Interviewer: Which surface of the target, a Nudix hydrolase domain-containing protein, does this 76-residue minibinder cover? Here are the two chains, each numbered from its first residue.
Target: MSNQLTDKVKFVQKVALIHEDKVLILKRSNDSQSRPGAWDLPGGNTEWPDLTQPTGNSHTADIVREVEEETGLKINPEKFNDQSLVLFYTFFEPDIQRYSFNCGWRVLLSNDFDPNSIVISNEHTDQVWISLTELDQYDFGEPIGTYIKTIIRNALQRK
Starting design: MTEREKIARALDNSPGLFFAMADAYIAYRRRGLSKEEALDAVREEYGEDENFPLLYLLLKYMADMFGTFARFLARN

Computed backbone of the complex, before any changes:
């Protein structure tokens, strides 16, 4: 099931969950339609907004749901705010005529968070916590996945 | 046809229009216009296109998100 708005326009949100200077990355299923077996951040294509309800920050509800589904973590929606945004960019793919909006969030987990509490979904096959110095050891499915590495660098280098 | 399906068709018929509307909205917000002022400016600029009404509805639902992006871009 596609989570993007249409085949021609998509919006992607990714979350750098940080604990003790490490970020959680997840390995995509080998059955994935995009970047099979590549490493990734929690998140994905934004679902359609609820057109029957007043909306303020529908993207916040969507990313909170995505993170819970993919990691088991219930993140306070207030963590997704102006200060936590570490990437926004757009691009157009002329070969497939698709416009993409992409953003990345930084969420700092508490000092007493248990990094072994992660429960991955069927969409992923593995999980690991990595430091900034380990980043280039992992394949994010470039060039499509290059923005994921940028989110991670921005999030881990942030004071 | 549902409202979502009508909007999706409008996106597919004019994907560049929605992208231009969102980009303009973000630019107006970066300049300091309010949500309502930026939406009004987009309507004045793009309001003659036959796909505009459905795409404008979608922009309104996403306006707070694009406002967050505008503030990020203003800082960086």

Designer: It covers a mostly greasy face. In the middle, target strands present Val9, Phe11, Phe88, Tyr99, Phe101 and Cys103. Along one edge, a loop offers Trp48, Pro49 and Leu51. Elsewhere the rim turns polar, with Thr6 and Lys8 in one place and Asp82 in another. The binder lays helices 1, 2 and 4 across all this, with its own Phe19, Phe66, Phe69 and Phe72 over the strands. Structures and outcomes alike are predictions from a computer model, and no experiment has checked them.

Interviewer: Start with helix 1, where the binder's Asp12 meets the target's Thr6. What does D12N do?

Designer: It is predicted to weaken binding, so the starting design stays the best design so far. Asn12 keeps both the hydrogen bond to Thr6 and the contact with it, so the listed contacts don't explain the loss. What does disappear is a negative charge, and the target's Lys8 is nearby; that may matter.

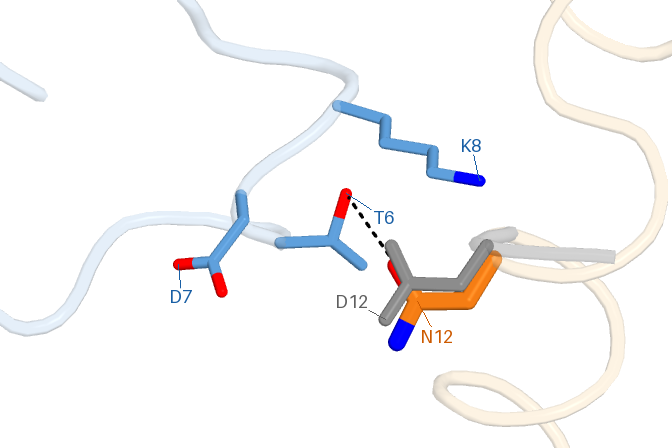
D12N in close-up, with the old side chain gray, the new one orange, and the target's Thr6, Asp7 and Lys8 blue. Each close-up shows one of several predicted models, with close polar atoms joined by dashes; some don't hold up in repeat predictions, and the text doesn't count them.

Interviewer: Next is Y61F in helix 4, beside the tryptophan loop. It removes only a hydroxyl.

Designer: This variant, too, is predicted to weaken binding, and it is set aside. Tyr61 touches the target's Pro49 and Leu51 and hydrogen-bonds to the backbone of Leu51. Phe61 keeps the touch but cannot make the bond, which probably accounts for at least part of the loss.

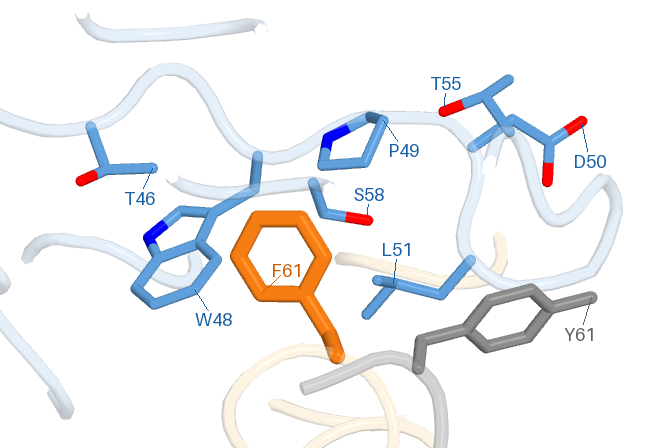
Y61F in close-up, beside the target's Trp48, Pro49 and Leu51.

Interviewer: What about T68Y, also in helix 4? Thr68 only grazes Asp82, Leu85 and Trp105.

Designer: The mutation is predicted to weaken binding by a large margin. Tyr68 actually gains neighbors: His59, Asn81, Asp82 and Trp105. But contacts far away vanish, including Leu11 with Trp48, Asp12's bond to Thr6 and Pro15 with Lys8. My inference is that the bulky ring pushes the binder out of its seat.

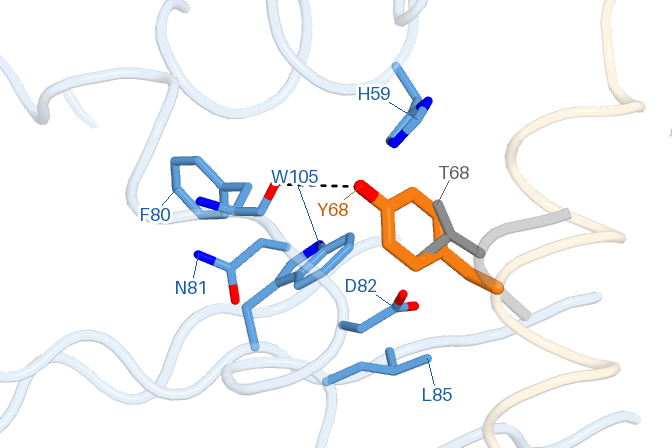
T68Y in close-up, among the target's His59, Asn81, Asp82 and Trp105.

Interviewer: Now three mutations together near the end of helix 4, still on the starting design: F69Q, R71M and L73I.

Designer: Together they are predicted to weaken binding greatly, and the model cannot place the variant reliably on the target. Before the change, Phe69 fills a spot against Leu85, Phe88 and Cys103, Arg71 forms a salt bridge with Asp82, and Leu73 touches Phe88. Gln69 puts a polar group among greasy residues and Met71 gives up the charge. Either could hurt, but the variant can't say which does.

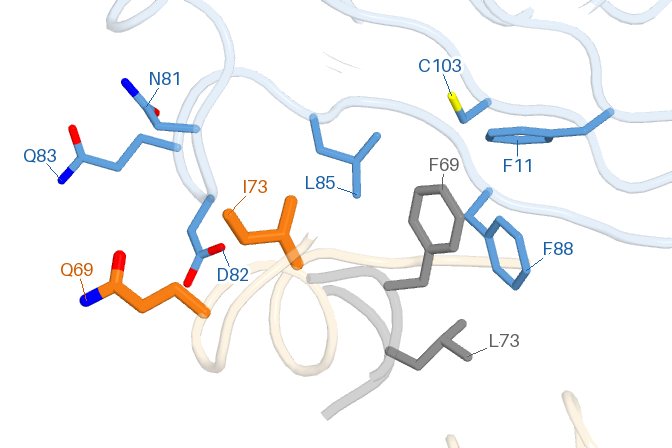
F69Q and L73I, laid onto the earlier design's pose, near the target's Leu85, Phe88 and Cys103.

Interviewer: Another triple: D23L in helix 2, with M62K and M65F in helix 4.

Designer: This one is predicted to strengthen binding, and it becomes the best design so far. Lys62 still touches Phe11 and adds a hydrogen bond to Thr46. Phe65 keeps Phe11 and His59 and also reaches Gln13, Thr46 and Cys103. Leu23 has no steady contact with the target, before or after. The broader aromatic contact is a likely contributor, though the three mutations are not separated.

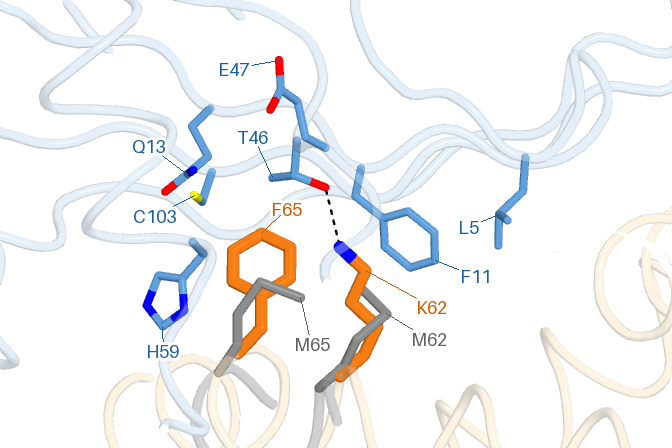
M65F and M62K in close-up, around the target's Phe11, Gln13, Thr46, His59 and Cys103.

Interviewer: On that new design, what happens with F18S in helix 2 and F69Y in helix 4?

Designer: The pair is predicted to weaken binding severely. Phe18 sits against Val9, Phe11 and Phe101, and Ser18 reaches none of them steadily. Tyr69 keeps Phe69's contacts with Phe88 and Cys103. The small, polar serine probably leaves a gap, but the added hydroxyl at 69 can't be cleared of blame.

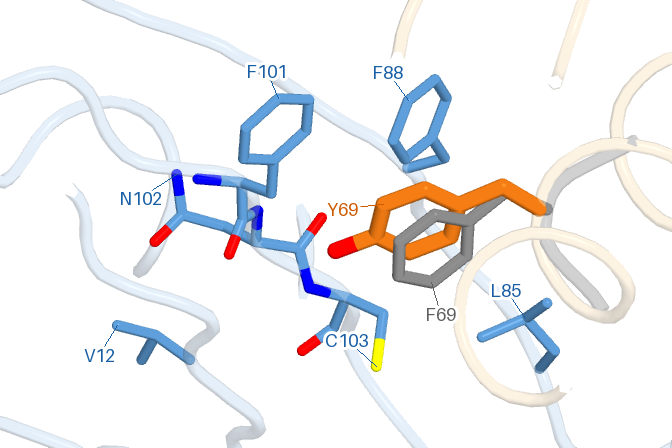
F69Y in close-up, near the target's Phe88 and Cys103.

Interviewer: Then E3G in helix 1, with L58P and F72Q in helix 4?

Designer: They are predicted to weaken binding by a wide margin, so none is kept. Phe72 covers Leu85, Val86, Leu87 and Phe88, while Gln72 holds on to none of them. Pro58 keeps Trp48 but loses Leu5, and Gly3 gives up a slight touch on Leu51. Losing the large greasy ring at 72 is the most visible damage, although proline may also disturb the helix.

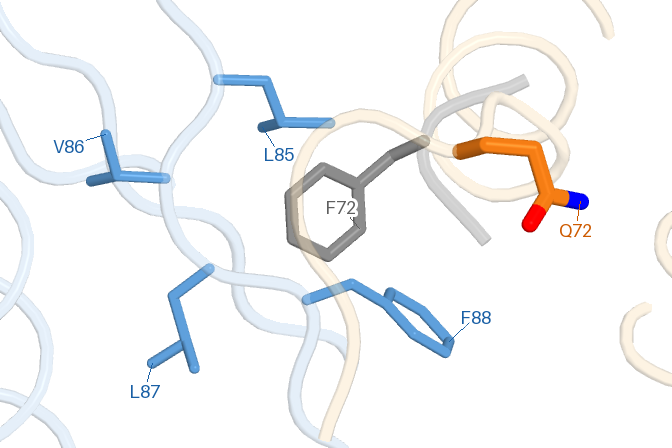
F72Q in close-up, against the target's Leu85, Val86, Leu87 and Phe88.

Interviewer: Position 3 comes up again, this time as E3L, along with D64P in helix 4.

Designer: That variant is predicted to strengthen binding and takes over as the best design so far. Glu3 merely grazes Leu51, whereas Leu3 rests firmly on it, a greasy side chain meeting another. Pro64 keeps the same light touch on Gly56 and His59 that Asp64 has, so its contacts show no clear benefit. Tyr61 loses a hydrogen bond to the backbone of Glu47, yet the overall prediction still improves.

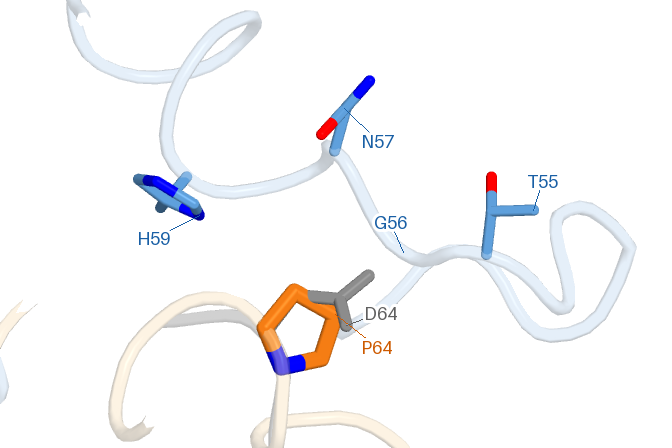
D64P in close-up, by the target's Gly56 and His59.

Interviewer: F66Y adds a single hydroxyl to a helix 4 ring that touches the target's Phe11 and Phe101. Does it matter?

Designer: Yes, it is predicted to weaken binding by a lot. Tyr66 still touches both phenylalanines, and the only listed loss is Lys62's contact with Phe11. A plausible reason is that a polar hydroxyl fits poorly in such greasy surroundings.

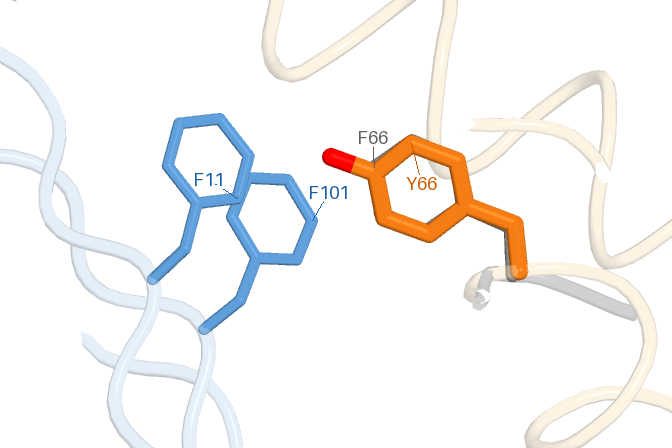
F66Y in close-up, between the target's Phe11 and Phe101.

Interviewer: And F19P, in helix 2?

Designer: Binding is again predicted to weaken sharply. Phe19 spans Thr90, Tyr99 and Phe101. Pro19 keeps only Tyr99 of these and picks up Val9, and Pro15 loses Lys8. Proline is smaller and tends to disrupt helices, so both effects may be at work.

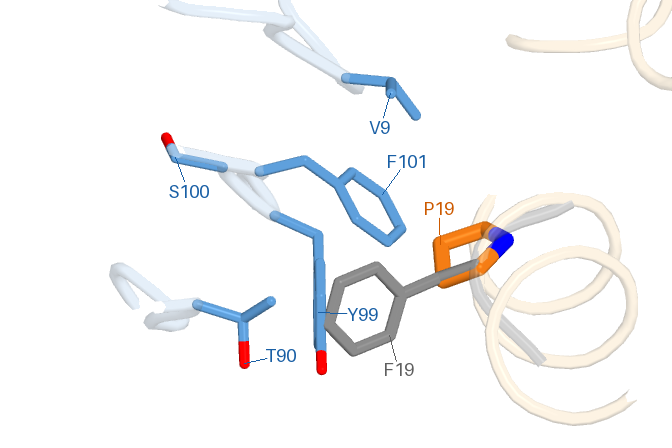
F19P in close-up, near the target's Val9, Thr90, Tyr99 and Phe101.

Interviewer: Suppose position 19 gets a larger ring instead: F19W, paired with L58N in helix 4.

Designer: This variant is predicted to weaken binding greatly, with no dependable placement on the target. Without one, new contacts can't be read. Trp19 may be too big for the space Phe19 fills, and Asn58 puts a polar group where Leu58 meets Leu5, Trp48 and Pro49. The two effects remain tangled.

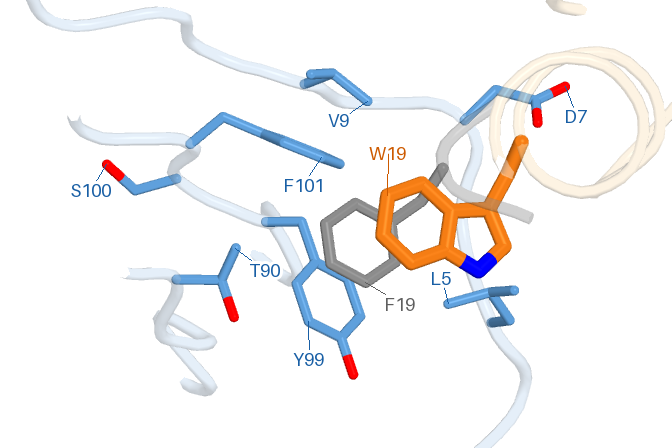
F19W in close-up, around the target's Thr90, Tyr99 and Phe101.

Interviewer: Next, R4K in helix 1, with Y61F and F66I in helix 4.

Designer: The trio is predicted to weaken binding by a large margin, and its placement is also unreliable. In the best design so far, Arg4 hydrogen-bonds to Asn3 and to the backbone of Gln4 while lying against Trp48. Lys4 keeps the charge, but Phe61 lacks a hydroxyl and Ile66 lacks an aromatic ring. Any of the three could be responsible.

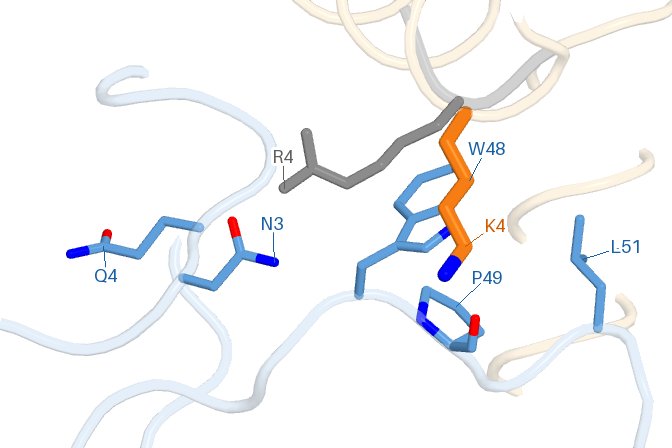
R4K, laid onto the earlier design's pose, near the target's Asn3, Gln4 and Trp48.

Interviewer: What of L23I in helix 2, with Y61W and P64R in helix 4?

Designer: Once more, binding is predicted to weaken greatly and the variant has no trustworthy pose. Leu23 and Pro64 make only light contacts beforehand, while Tyr61 sits on Pro49 and Leu51. The larger Trp61 may crowd that loop, but this test cannot single it out.

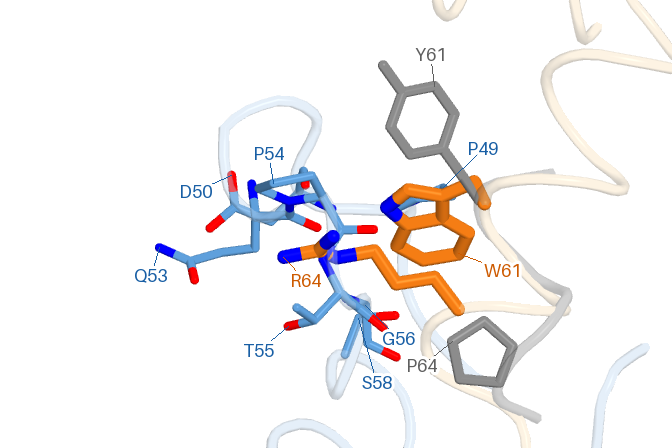
Y61W and P64R, laid onto the earlier design's pose, near the target's Pro49 and Gly56.

Interviewer: I7W puts a large ring in helix 1, facing the tryptophan loop. It comes with K62V and L73M in helix 4.

Designer: Together they are predicted to weaken binding severely, even though Trp7 gains Pro49 and Leu51 on top of Trp48. Val62 loses both Phe11 and the hydrogen bond to Thr46. Met73 still touches Phe88. Losing the lysine's contacts may outweigh the tryptophan's gains, but the bulk at 7 may itself be harmful.

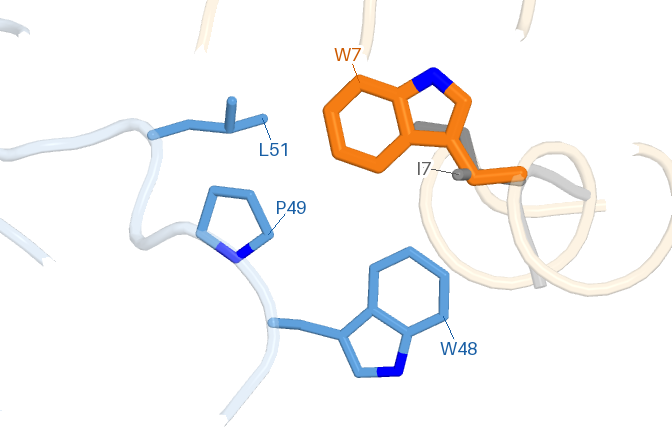
I7W in close-up, against the target's Trp48, Pro49 and Leu51.

Interviewer: And F19S in helix 2, with F69V and L73F in helix 4?

Designer: The variant is predicted to weaken binding, so the best design so far stands. Ser19 keeps Tyr99 and Phe101 but loses Thr90. Val69 keeps Phe88 but loses Cys103. Phe73 still meets Phe88. Two large rings shrink at once, which likely leaves the greasy face less well filled, and their shares can't be divided.

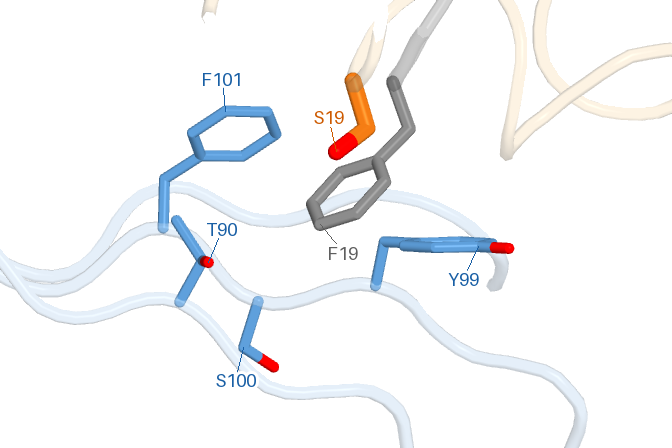
F19S in close-up, near the target's Thr90, Tyr99 and Phe101.

Interviewer: Now R4W alone, in helix 1. It trades a charge for a large aromatic ring.

Designer: It is predicted to strengthen binding and becomes the best design so far. Arg4's hydrogen bonds to Asn3 and the backbone of Gln4 go, but Trp4 covers Trp48, Pro49 and Leu51, where Arg4 touches only Trp48. A broad, greasy ring seems to suit this loop better than a charged chain.

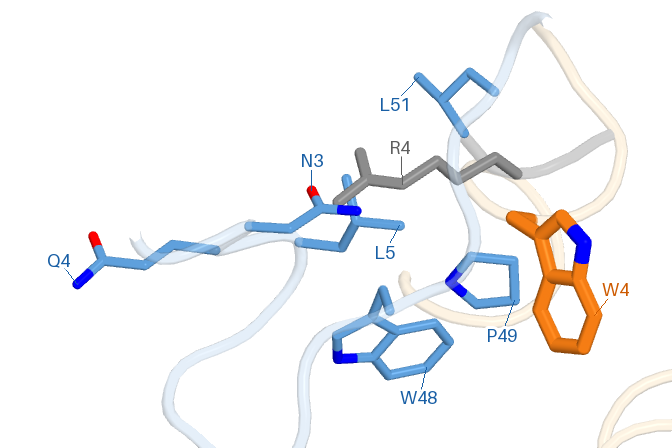
R4W in close-up, over the target's Trp48, Pro49 and Leu51.

Interviewer: What if that residue is reversed, W4R, along with D12N in helix 1 and Y61A in helix 4?

Designer: Binding is predicted to weaken. Arg4 regains Asn3 but gives up Pro49 and Leu51. Asn12 keeps its contacts with Thr6 and Lys8. Ala61 still touches Pro49 but loses Tyr61's hydrogen bond to the backbone of Asn57. The result fits the earlier single mutations at 4 and 12, though the three shares are not separated.

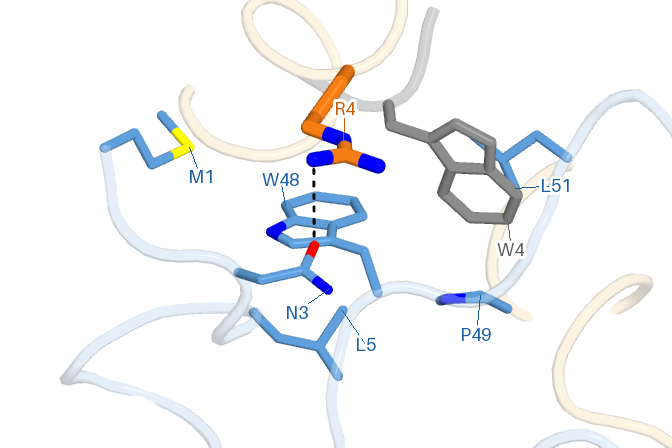
W4R in close-up, near the target's Asn3, Trp48, Pro49 and Leu51.

Interviewer: Which design is best overall?

Designer: The R4W variant. It carries E3L, R4W, D23L, M62K, D64P and M65F, and its binding is predicted to be far stronger than the starting design's.
Final design: MTLWEKIARALDNSPGLFFAMALAYIAYRRRGLSKEEALDAVREEYGEDENFPLLYLLLKYKAPFFGTFARFLARN

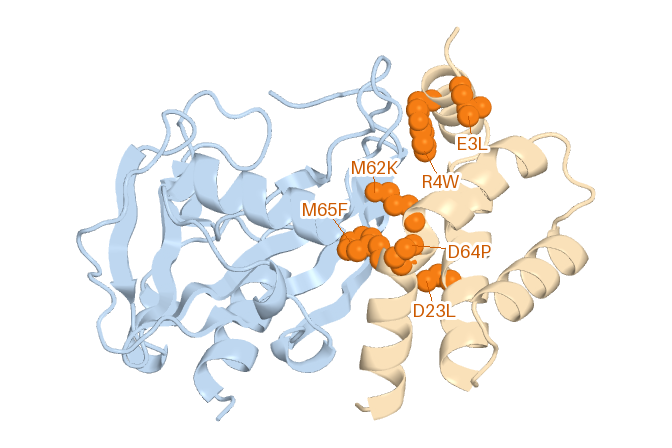
The whole final complex, with the target pale blue, the binder pale orange, and the side chains that differ from the start shown as orange spheres.

Interviewer: So what does this target want from a binder?

Designer: The predictions favor large, greasy side chains over the strands. Phe19 and Phe66 have the clearest support, since F19P and F66Y each do great harm alone. Phe18, Phe69 and Phe72 look important too, but their replacements were only tried in combinations. Phe65 arrives in a favorable group and covers Phe11, Gln13, His59 and Cys103.

At the loop of Trp48, Pro49 and Leu51, the predictions favor Trp4, with Leu3 a likely helper. Tyr61 is best left as tyrosine, because removing its hydroxyl alone costs binding.

Around the rim, they favor keeping Asp12's negative charge and Thr68's small size. Lys62, with its reach toward Thr46, and Arg71, paired with Asp82, look useful but are not proven singly. What to avoid is polar groups in the greasy center, proline at 19, and extra bulk at 68. More contacts alone are no guarantee: Tyr68 gains several and still fares far worse.